Interviewer: A tyrosine sits amid the strands that form this site on RusA, a crossover junction endodeoxyribonuclease.

The target sequence is: MVITIPGKPVGKARPRFRRAGFKVITYTPPENKKYEKEVARIYKQSIGVLYTDIPLRVRILAKFPIPESWSKKNKEKALKGEIKPNKKPDLDNIAKIILDGLNGVAYTDDKQVTSLEIEKVYSDEPCVVVYIAEDE

The starting minibinder, 77 residues long, is: QSSREFEREFRRLLRDPRKRRRARRYYREYRQNRRFLREAFRKGKKSGRYFRYRLEYRWARQEFARTRRLFRRLARQ

The predicted pose of the binder on its target:
């Protein structure tokens, strides 16, 4: 399967804390939960398969917006891949939020993900492209 | 390999109850990856320098080829 999550890449933030009576509860920030739900929605709308009990390979292409303030020369270098997104969010946090959003809709357990590849690039079409398939 | 040969093999696999579900899944993935690959190629040609999207195009090609291999492996089982 291949899906496209529109908008600039989002990374999973650290859990937040709140007090609930005599306990401390950890929770996902609301903006992260919104993004995870959007990932799940897009996967479901793509008629995405729920892969049960098979090993999966996931590839994630994080396409970052090119700053409008950059010179024409630097924008062209970025599109060619000669300049890389050396900026937040970090690749591992991008992978985490995508994989958390896919949990329960693409796979039943994230142990099924036996191969993960992720890369950052600049693009004039910022989005996150996600490939999911049976791992050979 | 022609798309008519691929379509004939798909129709053959649909007649096997043990392979039918996987054949439908791999065929859907094949078509989706083919469409995505065509779009990635068109974006490169539209810009006049398709290497602007070289990584995206490379990954789309690799994923399309992989779905074809999975489908062919199913046909041989």
């Amino acid at each position: 399967m291949v899906i496209t999550i529109p908008g600039k890449p989002v990374g999973k933030a650290r859990p937040r804390f709140r007090r609930a009576g005599f306990k401390v509860i950890t929770y996902t920030p609301p903006e992260n939960k919104k993004y995870e739900k959007e990932v799940a929605r897009i996967y479901k709308q793509s008629i995405g398969v729920l892969y049960t009990d098979i090993p999966l390979r996931v590839r994630i292409l994080a396409k970052f917006p090119i700053p409008e303030s950059w010179s024409k020369k630097n924008k062209e270098k970025a599109l060619k891949g000669e300049i890389k997104p050396n900026k937040k969010p970090d690749l591992d946090n991008i992978a985490k939020i995508i994989l958390d959003g896919l949990n329960g809709v693409a796979y039943t357990d994230d142990k099924q993900v036996t191969s993960l590849e992720i890369e950052k690039v600049y693009s004039d079409e910022p989005c996150v492209v996600v490939y999911i398939a049976e791992d050979e | 390999q022609s798309s008519r040969e691929f379509e004939r093999e798909f129709r053959r696999l649909l007649r096997d109850p043990r392979k039918r579900r996987r054949a439908r899944r791999y065929y859907r993935e094949y078509r989706q990856n083919r469409r995505f690959l065509r779009e990635a190629f068109r974006k490169g040609k539209k810009s006049g320098r398709y290497f602007r999207y070289r990584l995206e195009y490379r990954w789309a090609r690799q994923e399309f080829a992989r779905t074809r291999r999975l489908f062919r492996r199913l046909a041989r089982q």

How do they meet?

Designer: That tyrosine, target Y131, touches F36 on binder helix 2, and W59 and E63 on helix 3. Around it the target offers hydrophobic V2 and L61, basic R57, R59 and K63, and an acidic tail ending at E136. All structures and binding changes here are computed predictions, not laboratory measurements.

Interviewer: With the starting design as our reference, where does W59E+Q62Y+R73S rank?

Designer: Far below it in predicted binding. In the reference, binder W59 lies across target R59, I60, L61 and Y131, while binder Q62 hydrogen-bonds to target R59. The mutant cannot be placed reliably. Losing the broad tryptophan ring is a plausible cause, though that mutation isn't isolated.

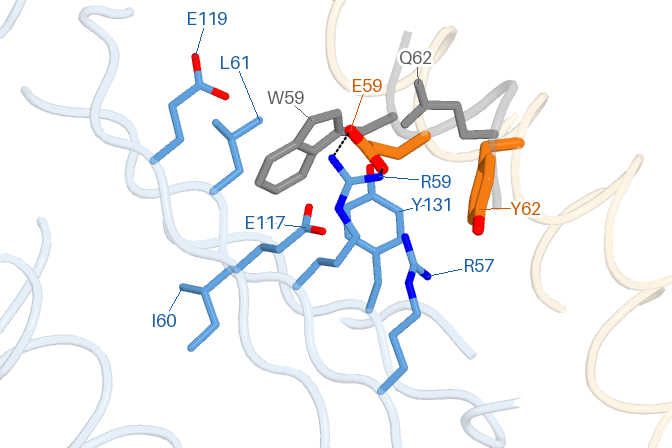
W59E and Q62Y near target R59, L61 and Y131, with old side chains gray, new ones orange and target residues blue. Only one of the repeated predictions is pictured each time, with dashes for its possible hydrogen bonds; only those that persist from model to model count as bonds in the text.

Interviewer: I need something at least as good as the reference. Does E29R+E56D+A60I clear that bar?

Designer: No, it is predicted to fall far short. Binder E29 gives up target M1 and Y51, and its arginine replacement pairs with target E134 and E136. Binder D56 keeps the salt bridge to target K63, and the new isoleucine reaches target V2. The pose shifts, perhaps pulled by the charge reversal.

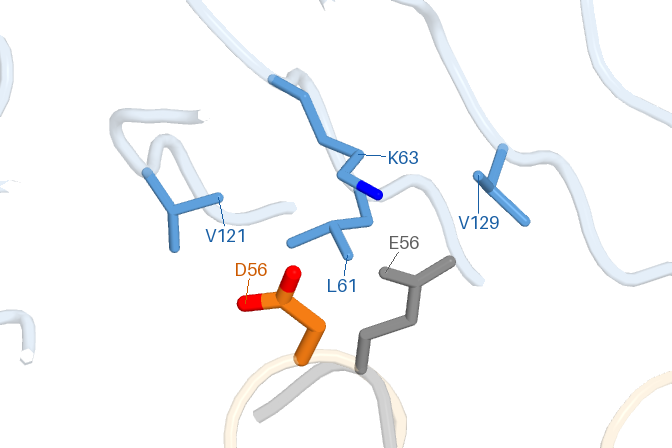
E56D beside target L61 and K63.

Interviewer: Is it fair to say Q32F+R66W outperforms the reference?

Designer: No, it underperforms in the prediction. The phenylalanine adds contact with target S46 but forfeits glutamine's hydrogen bond to the target V2 backbone. The tryptophan bonds to the target E134 backbone but loses arginine's salt bridge to E136. Extra bulk seems poor compensation.

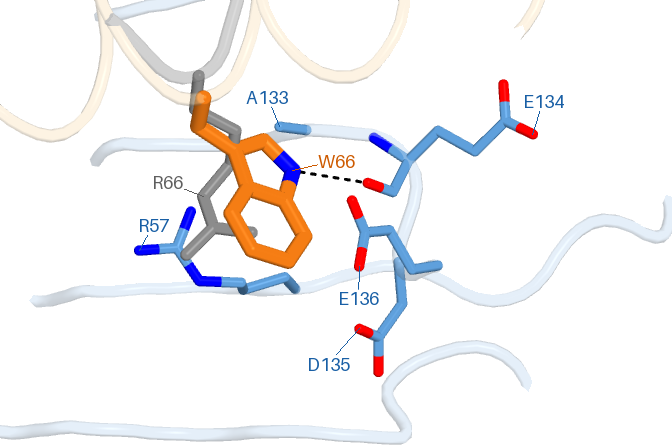
R66W among target R57, E134, D135 and E136.

Interviewer: Up, down or flat: what does A60F+E63D do to binding?

Designer: Down, as modelled. Binder E63 bridges to target R57 and R59, whereas aspartate bonds to target Y131 instead, probably being too short for the arginines. The phenylalanine finds no lasting partner, and the pose moves, so either mutation could contribute.

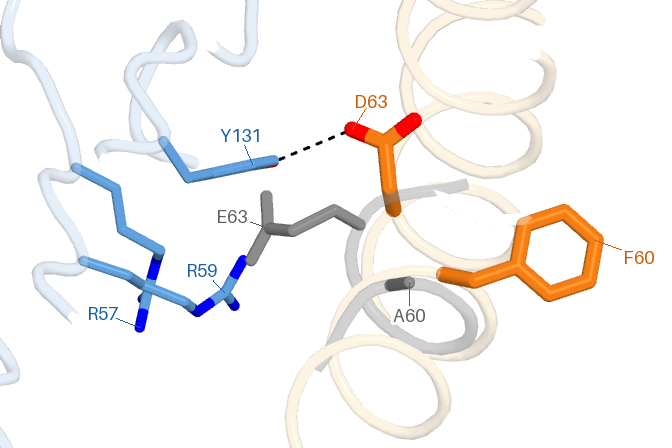
E63D and A60F with target R57, R59 and Y131.

Interviewer: Does R49D+R69N+R73N improve recognition of the target?

Designer: No, predicted recognition worsens. R49D removes a positive charge close to target K80, but R69N removes a salt bridge to target E136, and binder R66 lets go of that residue too. Releasing the acidic tail may outweigh any relief from repulsion.

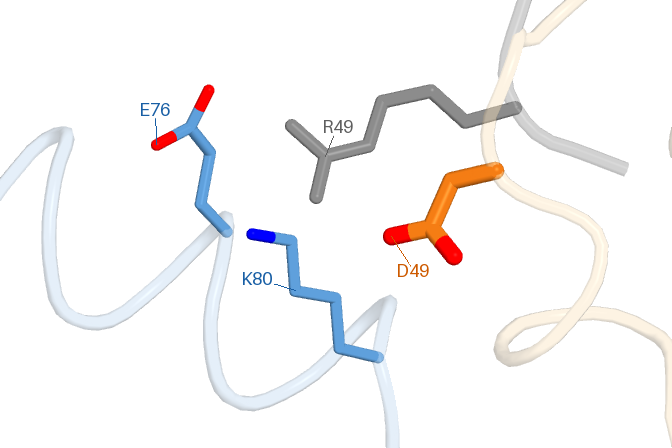
R49D near target E76 and K80.

Interviewer: How should R66P+L70W be ranked?

Designer: Far below the reference, with no dependable predicted arrangement. Binder R66 and L70 both rest against target E136 beforehand. Proline lacks the backbone hydrogen a helix needs, so it may distort helix 3, while tryptophan may crowd the tail.

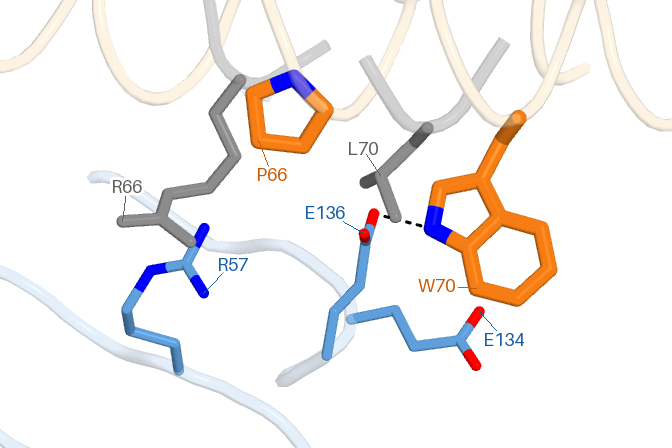
R66P and L70W with target R57, E134 and E136.

Interviewer: Does N33F+E56R+A60G at least match the reference?

Designer: No, its expected binding is much weaker. The phenylalanine gains packing on target Y131, but E56R turns the salt bridge with target K63 into a meeting of positive charges, and binder L55 leaves target L61. Repulsion could explain this, as could glycine loosening the helix.

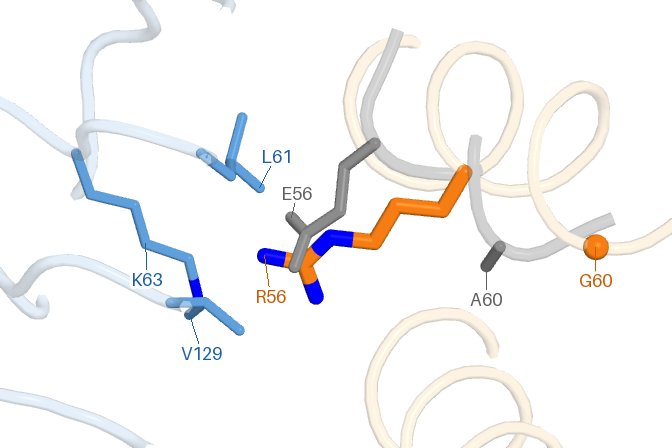
E56R and A60G near target L61 and K63, with the old binder overlaid on the new pose.

Interviewer: Would you say F36Y+F51V+E63M beats the reference?

Designer: No, it is predicted to do far worse. The tyrosine hydrogen-bonds to target Y131 and the valine settles against target K80, G81 and V121. However, neutral methionine cannot bridge to target R57 and R59, and binder W59 loses some packing. As with E63D, the missing salt bridges are a suspect.

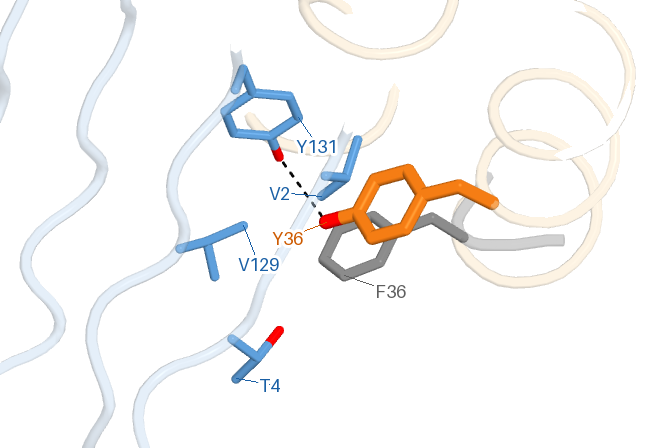
F36Y beside target V2, V129 and Y131.

Interviewer: Which way does binding go with F36Y+R52F+A60Q?

Designer: Sharply down, by prediction. Binder F52 gains packing on target K63, V121 and S123, but binder residue 36 keeps only target V2, losing V129 and Y131. The bond from binder Q32 to the target backbone and the bridge from binder K43 to target E125 also vanish. Helix 2 appears less well seated.

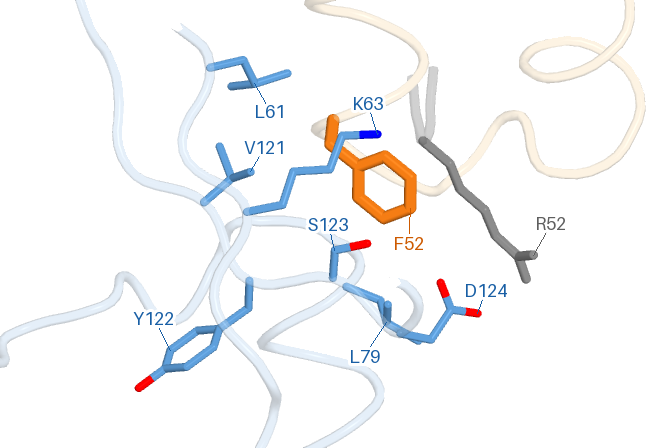
R52F near target K63, V121 and S123, with the old binder overlaid on the new pose.

Interviewer: Is the target recognized better with E29L+Y53H?

Designer: No, modelled recognition is much poorer. Leucine cannot make glutamate's hydrogen bond to target Y51 and only grazes target M1. Histidine drops tyrosine's bond to target D124. Binder Y26 and Q32 lose hydrogen bonds too, suggesting that the polar contacts along helix 2 support one another.

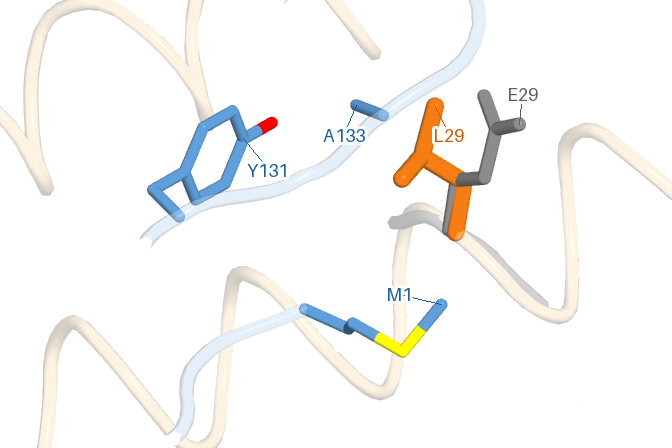
E29L near target M1, Y131 and A133, with the old binder overlaid on the new pose.

Interviewer: Where would you place F36Y+Y53E?

Designer: About level in predicted binding, so the starting design remains the reference. Binder Y36 still rests on target V2 and V129, though not Y131, and binder residue 53 loses its bond to target D124. That bond seems dispensable, which points suspicion at E29L in the previous mutant.

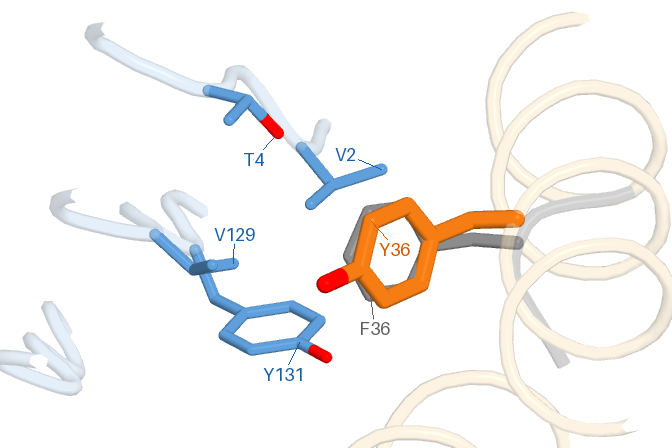
F36Y with target V2, T4, V129 and Y131.

Interviewer: Is E56R+R73K as good as the reference or better?

Designer: No, it misses by a wide margin, and the prediction settles on no trustworthy complex. Binder R73 only brushes the target's tail, and lysine preserves its charge. The likelier cause is reversing the charge of binder E56, the partner of target K63.

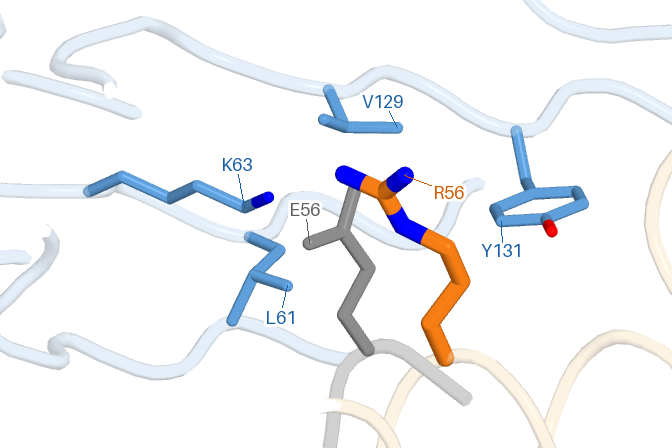
E56R beside target L61 and K63.

Interviewer: Does Q32S+F36H+F51Y outperform the reference?

Designer: Yes, it is predicted to bind better, and it becomes the new reference. Serine preserves the bond to the target V2 backbone, and histidine hydrogen-bonds to target Y131 while still touching V2. Binder F51 has no stable contact, but tyrosine there bonds to target E76 and lies against L79 and K80. Binder R52 also gains a bridge to target D124. Rings that both pack and bond may suit these spots, though no single mutation can take the credit.

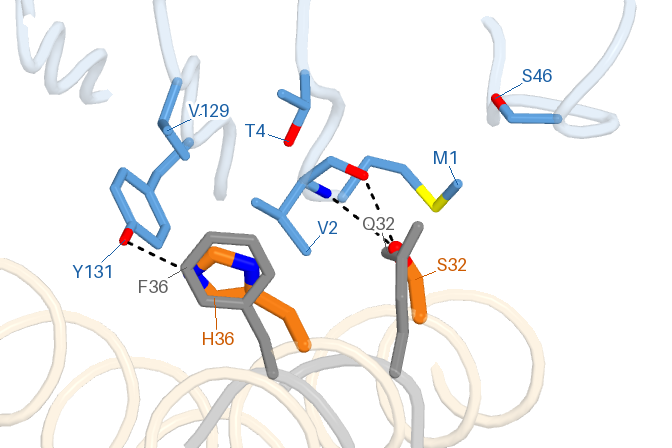
F36H and Q32S with target M1, V2 and Y131.

Interviewer: From this reference, does S32K+H36R+E56R move binding up, down or nowhere?

Designer: Far down in the prediction, with no reliable pose to inspect. The replaced binder residues bond to target V2, Y131 and K63, respectively. Long, positive side chains may fit poorly around that valine and repel that lysine, but their effects can't be separated.

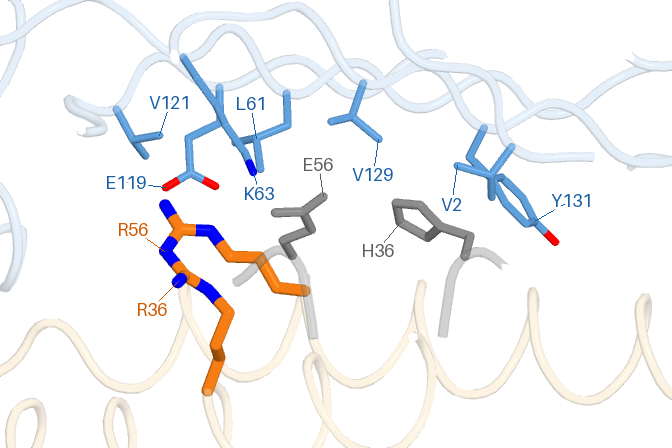
E56R and H36R near target V2, K63 and Y131.

Interviewer: Does E29D+R52K+E56R give better recognition?

Designer: No, computed recognition declines. Binder D29 keeps the bond to target Y51, but binder K52 lacks the bridge to target D124. Binder R56 finds target E125 while sitting near the like charge of K63, and binder L55 again leaves target L61. The new salt bridge apparently doesn't cover the losses.

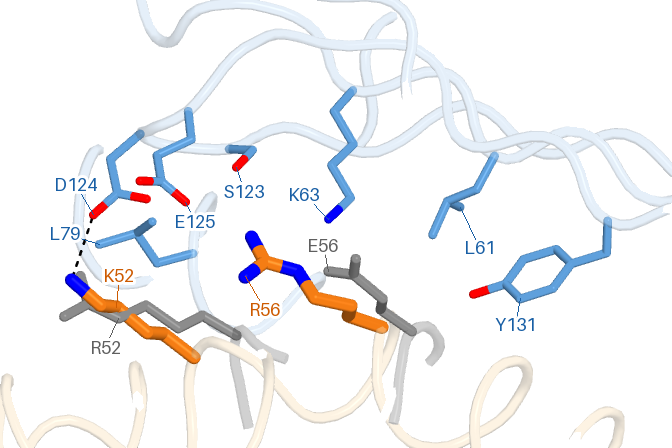
E56R and R52K among target K63, L79, D124 and E125.

Interviewer: How does R52K+E56D rank against the reference?

Designer: Above it in predicted binding, so both mutations are kept. Lysine retains arginine's contact with target L79 and bridge to D124. Aspartate retains the bridge to target K63 but no longer touches L61. Elsewhere, binder Y26 regains its bond to target E134, while some other packing is lost. These contacts don't clearly explain the gain. Each mutation also appears in an earlier, poorer mutant, so a combination's result needn't apply to its parts.

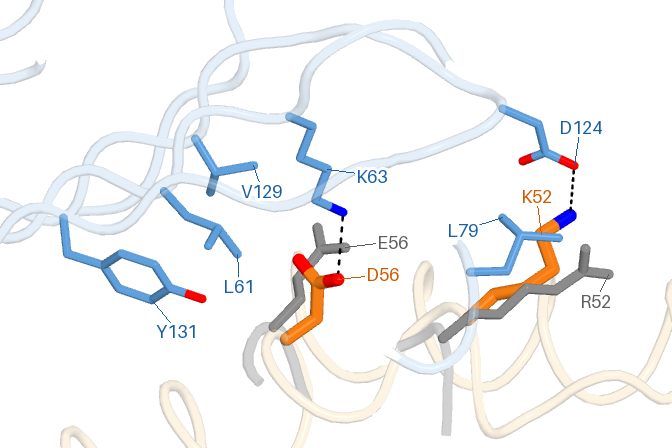
E56D and R52K with target L61, K63, L79 and D124.

Interviewer: Which design is best overall?

Designer: The one carrying Q32S+F36H+F51Y+R52K+E56D, which is predicted to bind better than the start and has a confidently modelled interface.

Its sequence is: QSSREFEREFRRLLRDPRKRRRARRYYREYRSNRRHLREAFRKGKKSGRYYKYRLDYRWARQEFARTRRLFRRLARQ

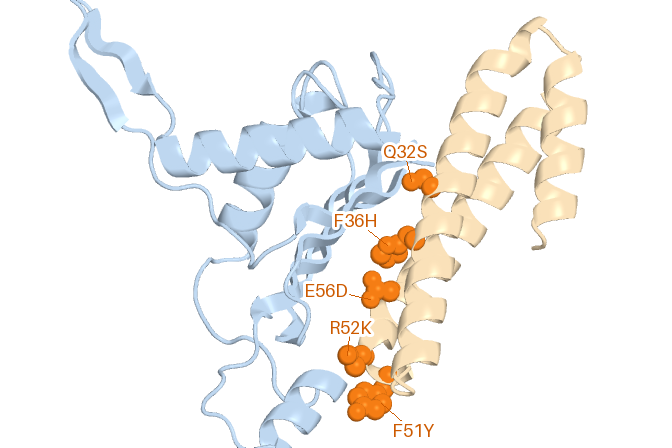
The whole final complex, with the target pale blue, the binder pale orange and side chains that differ from the start as orange spheres.

Interviewer: What does this target want from a binder?

Designer: The mutations come in groups, so the lessons are inferences. On helix 3, the predictions favor a large aromatic at binder position 59, spread across the target's strands and flanked by acids: glutamate at 63 for target R57 and R59, and aspartate or glutamate at 56 for target K63. They also favor binder Y51 against target E76, L79 and K80, a basic binder residue 52 near target D124, and binder R66 and R69 beside the acidic tail.

On helix 2, they favor binder E29 bonding to target Y51, a polar binder residue 32 bonding to the target V2 backbone, and a ring such as histidine at binder position 36 beside target V2 and Y131.

They disfavor binders with arginine at 56, proline within helix 3, an acid replacing the central tryptophan, or hydrophobic side chains in place of the polar ones at 29, 32, 63 and 66.